# Designing a minibinder against ribosomal protein L29

How can a small protein grip a surface where oily side chains lie among arginines and lysines? Covering nonpolar groups is generally favorable, but taking water away from the charges beside them has a cost. That is the problem posed by this site on 50S ribosomal protein L29 from Aquificaceae, which spans two helical stretches and the loop between them.

Target sequence: MIDKSELGEEVLREIAGVGGSYGVKIELCLQELERLRRAIAYLRSRILRSRKFPAFSIRLCVRLRKRFYQVRERAREQRRYLIIYREALGLVKHTEVFEIYNIESYDPV

Starting binder, a helical protein of 63 residues: DEVEYYFELVKEVYDDLADEGEESKNIFLDILKSVIDEKKKNGILSEDVADELKKRVKELVSQ

Modelled complex:
């Protein structure tokens, strides 16, 4: 038979796991943003150094930038959910969330 | 005509992005401006060609 303190601990662990889930999703988005930023920077460098009009590289760069904005918005959405989750737990200050998950520092160049 | 050659390539990319929405077109125009400006600075495009290409791109967008 599960006693009340053991059930309470399981509920608290489940709640903490949900918060960690949002953090993982944000981190995965940030990892993708970093990969996209590097690919965009590489393509931009090649486009600017090319002696001809590199239509294919420009098209790819446009699509990677669009993907970058989509992923960044996805990260912001998950950060919003993390904040809502934290407020449901009674946490009212979220400065560390924005410092740890500084989505705005990612720029597609 | 050098300007016509480049503009036809620009138009192909612009039209190809048509069904991807206004965001893709705006991103393309931002990249294109940067490319034209850098290639003018690097001597790959003459000032006359770069200016005329920019003019035609403006006309394309206003359609």
């Amino acid at each position: 038979m599960i006693d009340k303190s053991e059930l309470g601990e399981e509920v608290l662990r489940e709640i903490a796991g949900v918060g960690g889930s949002y953090g993982v999703k944000i981190e995965l988005c940030l990892q993708e943003l970093e990969r996209l930023r590097r690919a965009i920077a590489y393509l931009r460098s090649r486009i600017l150094r090319s002696r001809k009009f590199p239509a294919f590289s420009i098209r790819l760069c446009v699509r990677l930038r669009k993907r970058f904005y989509q992923v960044r918005e996805r990260a912001r959405e998950q950060r919003r959910y993390l904040i809502i989750y934290r407020e449901a737990l009674g946490l009212v200050k979220h400065t560390e969330v924005f410092e740890i998950y500084n989505i705005e520092s990612y720029d597609p160049v | 005509d050098e300007v016509e050659y480049y503009f036809e390539l620009v138009k192909e990319v612009y039209d190809d992005l048509a069904d991807e929405g206004e965001e893709s077109k705006n991103i393309f125009l931002d990249i294109l401006k940067s490319v034209i400006d850098e290639k003018k600075k690097n001597g790959i495009l003459s000032e006359d060609v770069a200016d005329e290409l920019k003019k035609r791109v403006k006309e394309l967008v206003s359609q």

All structures and binding effects here are computed, so experiments might tell a different story. Each variant makes one replacement in the binder and is compared with the reference, meaning the best design so far.

## 1. V13->Q

In the binder's first helix, V13 rests against target A55. What does V13->Q do to predicted affinity?

Prediction: It lowers it, and the starting design remains the reference. No reliable bound arrangement emerges, but a longer, polar side chain probably suits this small nonpolar contact poorly.

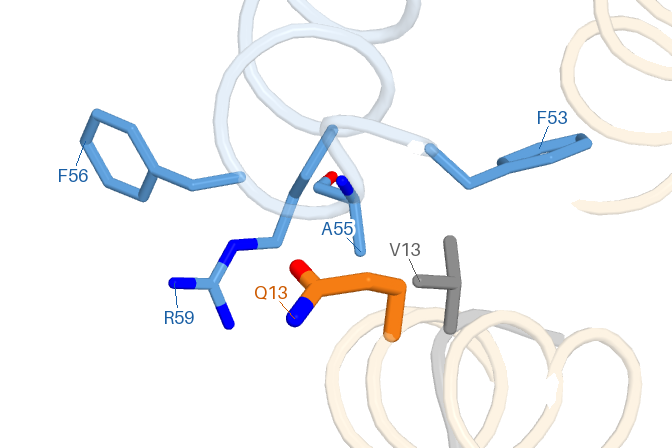
V13->Q, with the old side chain gray, the new one orange, and target F53, A55, F56 and R59 blue. Throughout, dashed lines are the polar contacts of just the one model drawn; only those that persist from model to model count as bonds in the text.

## 2. K39->M

K39, in the binder's second helix, hydrogen-bonds to the target backbone at I47 and S50. Could you tell me whether K39->M improves modelled affinity?

Prediction: No, affinity is expected to drop, so lysine stays. The variant's placement is uncertain. Methionine has similar reach but lacks the ammonium group that donates hydrogen bonds, a likely cause of the loss.

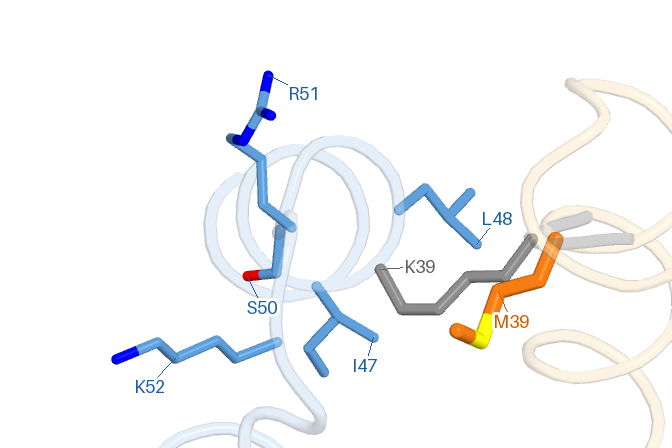
K39->M beside target I47, L48, S50, R51 and K52.

## 3. E38->W

E38, also in the binder's second helix, lies against target L48. How does E38->W alter recognition of the target?

Prediction: Recognition improves, and this variant becomes the reference. Tryptophan touches target L48 and R49, while binder F28 shifts from target V62 toward F53 and some first-helix contacts lapse. An uncharged side chain may be a better neighbor for leucine than a carboxylate is.

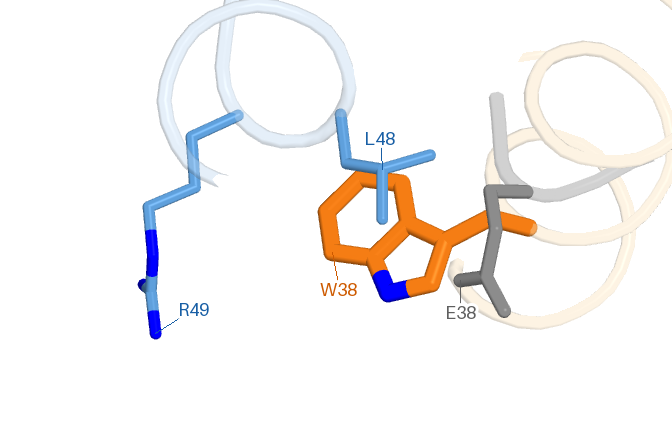
E38->W with target L48 and R49.

## 4. I27->E

From the second helix, binder I27 nestles among target V62, R65, K66 and Y69. Does I27->E impair binding?

Prediction: Yes, modelled binding is severely impaired, and isoleucine is kept. No dependable complex is obtained. Although the nearby positive charges might seem to invite glutamate, arginine and lysine also have hydrocarbon stems, which here probably help form a nonpolar seat.

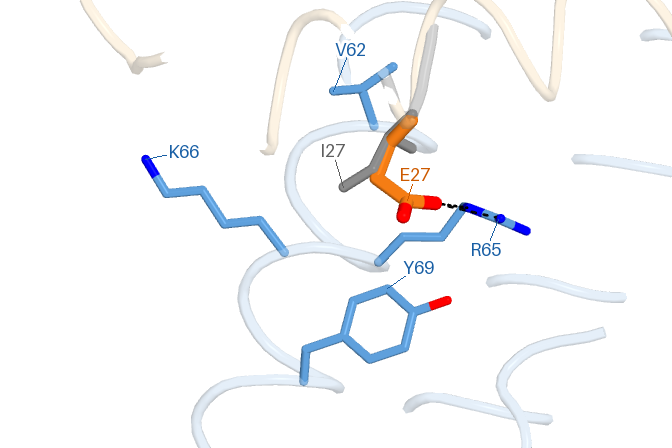
I27->E among target V62, R65, K66 and Y69.

## 5. L17->Y

Binder L17, in the first helix, contacts target V62. What does L17->Y do to the interaction?

Prediction: It greatly loosens the computed interaction, so the reference stands. Tyrosine touches target R59 and V62 and hydrogen-bonds to the R59 backbone, but binder L9 and F28 lose contact with target F53. Accommodating the ring may disturb the wider fit by more than a hydrogen bond can repay.

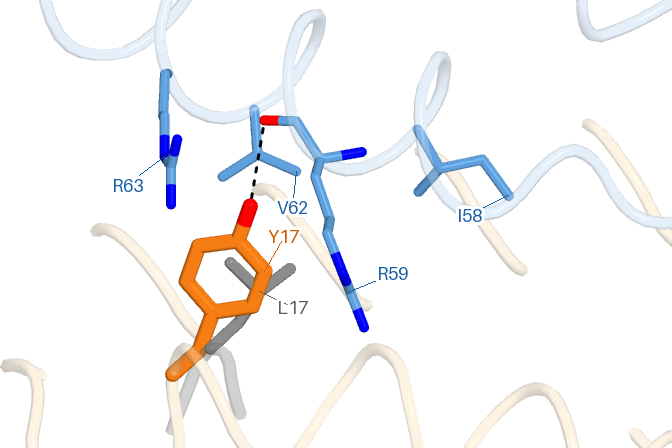
L17->Y near target I58, R59, V62 and R63.

## 6. L9->V

L9, in the binder's first helix, leans on F53 in the target loop. How would L9->V change engagement with the target?

Prediction: It strengthens modelled engagement, and V9 joins W38 in the reference. Valine touches both F53 and A55 of the target. Elsewhere, binder Y6 regains target F53, binder E12 forms a salt bridge with target R59, and binder E20 recovers a backbone hydrogen bond to target K66. The shorter side chain plausibly lets the whole helix settle better.

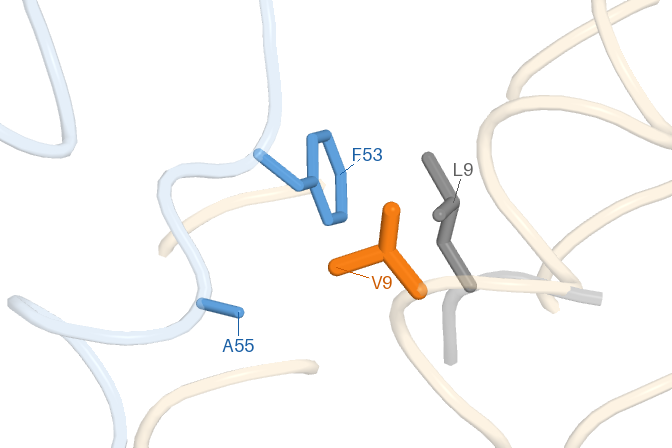
L9->V with target F53 and A55.

## 7. W38->A

In the current reference, binder W38 covers target L48. Tell me what W38->A does to predicted affinity.

Prediction: It leaves it about unchanged, and the reference keeps tryptophan. Alanine still reaches target L48, although binder K39 loses a hydrogen bond to that residue's backbone. This suggests that the earlier gain owed more to removing glutamate than to adding a large ring.

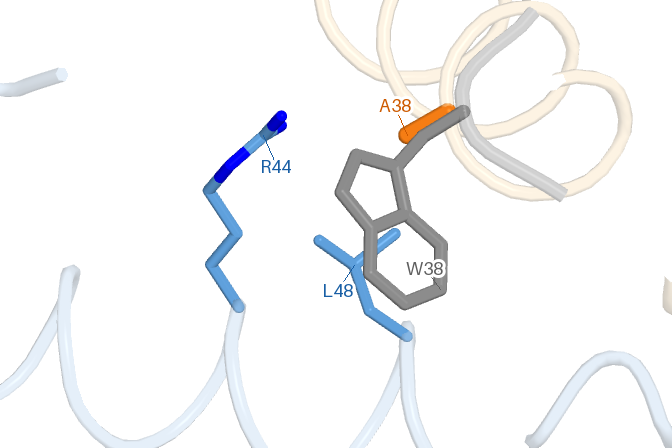
W38->A beside target R44 and L48.

## 8. E20->G

E20, in the binder's first helix, makes a salt bridge with target R63 and a backbone hydrogen bond to target K66. Does E20->G improve modelled affinity?

Prediction: No, computed affinity drops, so glutamate stays. Glycine only grazes target K66, and the salt bridge disappears, as does the one between binder E12 and target R59. Lost charge pairing and a more flexible helix could both contribute.

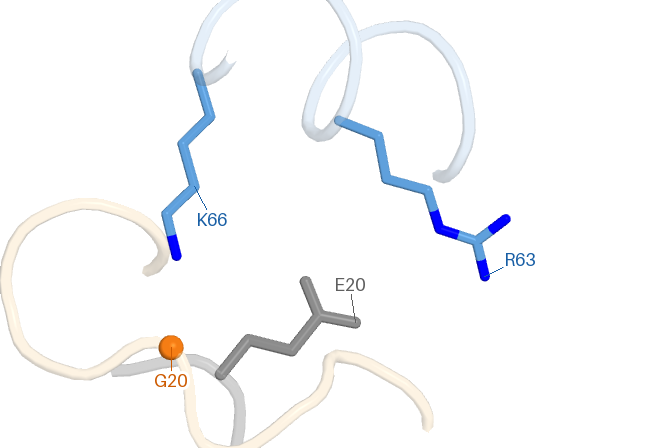
E20->G with target R63 and K66.

## 9. K39->G

Binder K39 now hydrogen-bonds to the backbone of target I47, L48 and S50, and lies against L48 and F53. How does K39->G alter recognition?

Prediction: Recognition worsens sharply, and lysine is retained. The binder cannot be placed with confidence. Glycine offers neither a charged tip nor a hydrocarbon stem, so an anchor at the end of the target helix is probably lost.

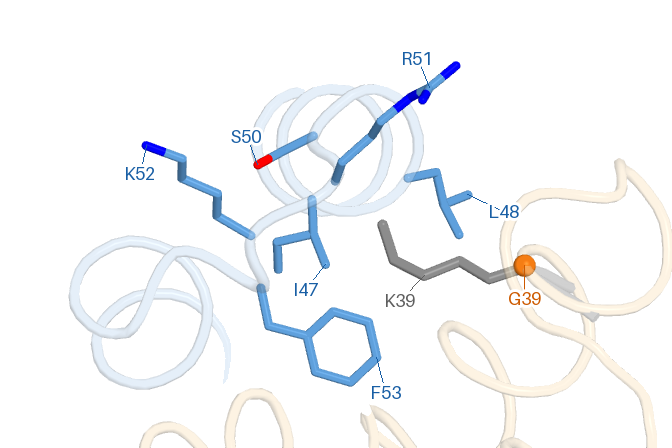
K39->G near target I47, L48 and loop residues S50 to F53.

## 10. L17->G

Binder L17 still sits against target V62. Does L17->G impair binding?

Prediction: Yes, binding is expected to suffer greatly, and the reference is unchanged. There is no trustworthy bound structure, but removing the side chain would likely leave a gap and soften the helix. Together with the tyrosine result, this points to a need for a medium-sized nonpolar residue.

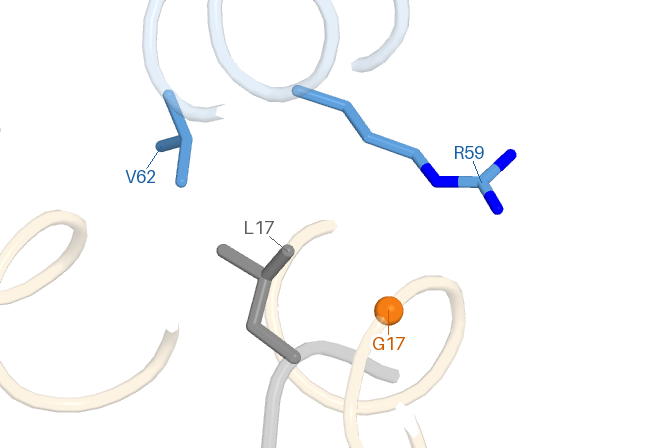
L17->G beside target R59 and V62.

## 11. V35->W

V35, in the binder's second helix, touches target I47 and L48. Say what V35->W does to the interaction.

Prediction: Nothing notable; the modelled interaction holds, and valine stays. Tryptophan hydrogen-bonds to the backbone of target I47 and spreads over I47, F53 and P54. Meanwhile, binder Y6, V9 and E12 lose their respective contacts with target R51, A55 and R59, so gains and losses may cancel.

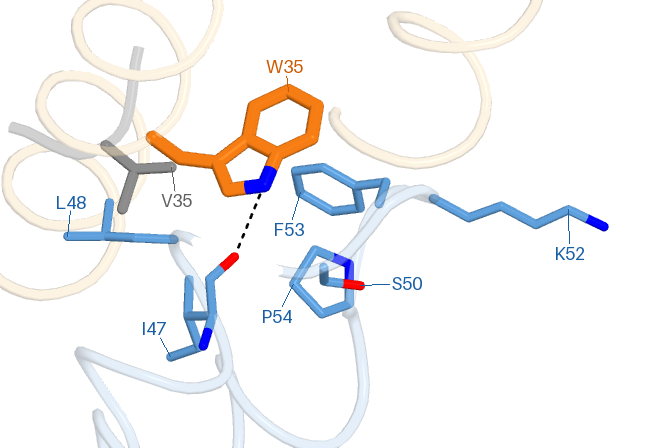
V35->W with target residues including I47, L48, F53 and P54.

## 12. S24->V

Early in the binder's second helix, S24 hydrogen-bonds to target K66. How would S24->V change engagement?

Prediction: It strengthens computed engagement, and V24 is carried forward with V9 and W38. Valine lies against target K66, binder L17 gains target R59 and R63, and binder V35 gains target F53. Some contacts go, including the salt bridge from binder E12. Nonpolar contact with the lysine may be worth more than a hydrogen bond that water could also supply.

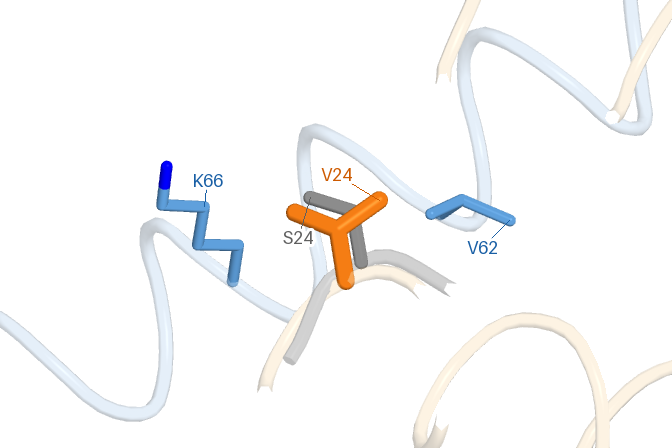
S24->V beside target V62 and K66.

## 13. I31->L

Midway along the second helix, binder I31 meets target C61, V62 and R65. What does I31->L do to predicted affinity?

Prediction: It leaves it essentially unchanged, and isoleucine remains. Of those target partners, leucine keeps only C61. The contacts do not explain why this costs so little, though the two side chains are alike in size and oiliness.

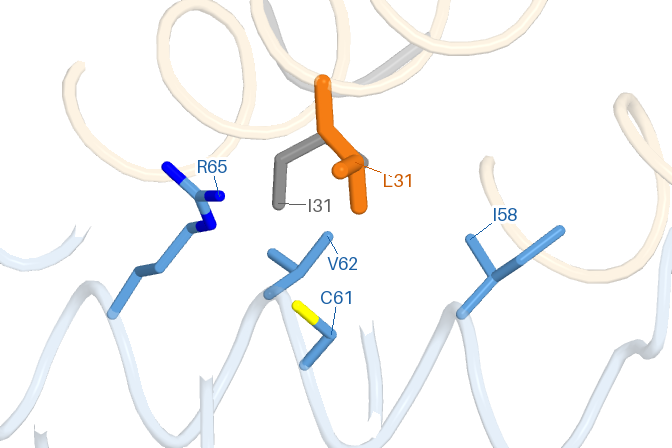
I31->L among target I58, C61, V62 and R65.

## 14. L17->Y

With V24 in the binder, its L17 touches target R59, V62 and R63. Could you tell me whether L17->Y improves modelled affinity in this setting?

Prediction: No, expected affinity drops steeply, and leucine is kept. This time no convincing bound arrangement appears. Tyrosine has fared badly in two backgrounds, which suggests that the space itself is ill suited to its bulky ring.

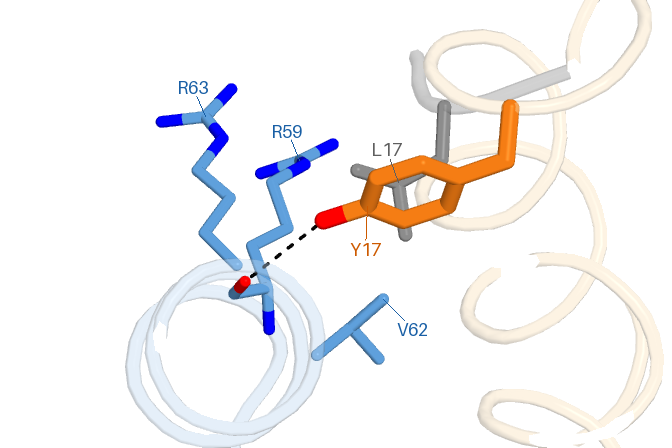
L17->Y with target R59, V62 and R63.

## 15. V35->W

Binder V35 now contacts target F53 as well as I47 and L48. How does V35->W alter recognition from this reference?

Prediction: Recognition worsens, so valine stays. Tryptophan makes the same contacts as before, but binder V24 trades target K66 for V62, and binder Y6 and I31 lose target F53 and R65 respectively. Bulk that was tolerated earlier may now disturb a better-seated interface. A neutral replacement need not remain neutral as a design changes.

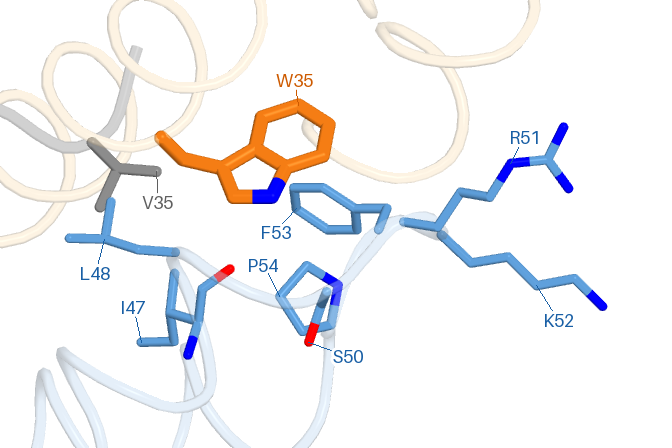
V35->W near target I47, L48 and S50 to P54.

## 16. L53->Y

From the binder's third helix, L53 reaches target F53. Does L53->Y impair binding?

Prediction: Yes, computed binding is badly impaired, and the replacement is dropped. Tyrosine makes no lasting contact with the target. Other contacts rearrange, with binder V13 losing target A55 and binder L17 losing target R59 and R63. The larger side chain may change how the binder's own helices fit together.

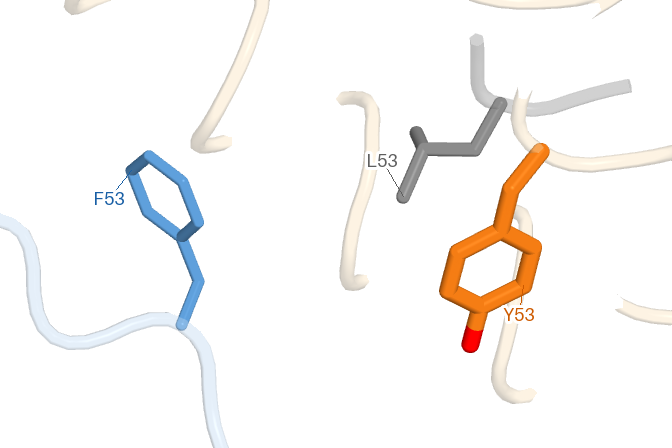
Binder replacement L53->Y with target F53.

## 17. V9->M

Binder V9 rests on target F53. What does V9->M do to the interaction?

Prediction: It loosens the modelled interaction greatly, so valine is retained. Methionine still touches target F53, but binder V35 loses that partner, binder L17 loses target R63, and binder K39 loses its hydrogen bond to the target K52 backbone. As with the original leucine, a longer side chain may hold the helix away from its best position.

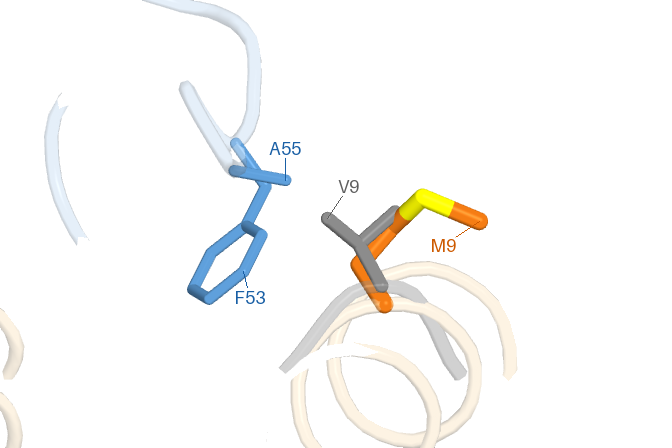
V9->M beside target F53 and A55.

## 18. I27->Q

Binder I27 remains surrounded by target V62, R65, K66 and Y69. How would I27->Q change engagement?

Prediction: It greatly weakens computed engagement, and the reference stands. Glutamine hydrogen-bonds to target R65 and touches R65 and Y69, but gives up V62 and K66. Since neutral glutamine and charged glutamate both do poorly, lost nonpolar contact is the likelier shared cause.

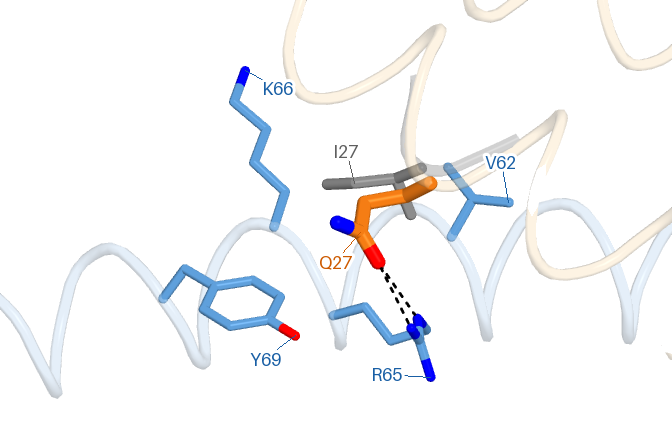
I27->Q among target V62, R65, K66 and Y69.

## 19. K39->Q

Here binder K39 hydrogen-bonds to the backbone of target I47, L48, S50 and K52, and lies alongside F53. Tell me what K39->Q does to predicted affinity.

Prediction: It lowers it sharply, and lysine stays. How this variant would sit on the target is unresolved. Glutamine can donate hydrogen bonds but is shorter and uncharged. With the methionine and glycine results, this suggests that the target's backbone carbonyls favor a positive charge on a long arm.

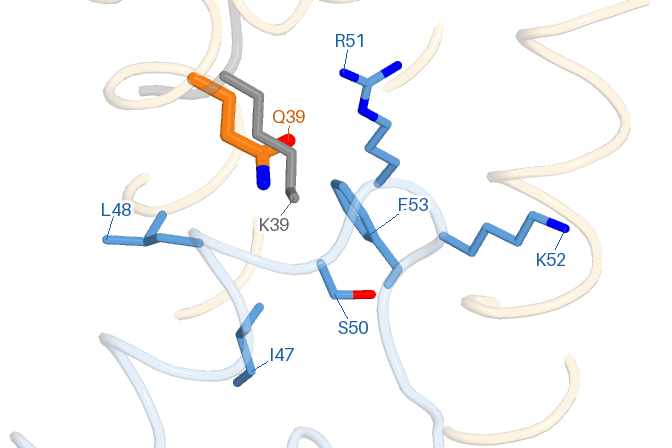
K39->Q near target I47, L48 and S50 to F53.

## Which design comes out best?

The best design carries L9->V/S24->V/E38->W. It is predicted to bind far better than the start, and its interface is modelled with confidence.

Final sequence: DEVEYYFEVVKEVYDDLADEGEEVKNIFLDILKSVIDWKKKNGILSEDVADELKKRVKELVSQ

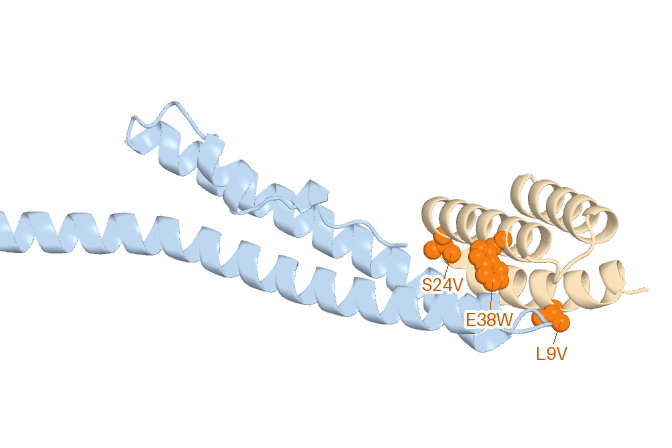
The whole final complex, with the target pale blue, the binder pale orange, and side chains that differ from the start as orange spheres.

## What does this target want from a binder?

The predictions favor closely fitted nonpolar side chains on two patches. Around target F53 and A55, they prefer compact valine at binder positions 9 and 13 and leucine at 53, with valine at 35 reaching across to target I47 and L48. Along the target helix bearing V62 and K66, they prefer leucine at binder position 17, valine at 24 and isoleucine at 27, while 31 accepts isoleucine or leucine. Binder position 38 is forgiving of size, with tryptophan ahead of glutamate and alanine about level with tryptophan.

Charge is favored where it has a well-placed partner: binder K39 against the backbone where the target helix becomes a loop, and binder E20 opposite target R63.

The predictions argue against polar replacements at binder positions 13 and 27, longer side chains at 9, tyrosine at 17 or 53, glycine at 17 or 20, and giving up lysine at 39. Tryptophan at 35 is neutral at best. On this positively charged surface, a new hydrogen bond or acidic group is not expected to repay the loss of a good nonpolar fit.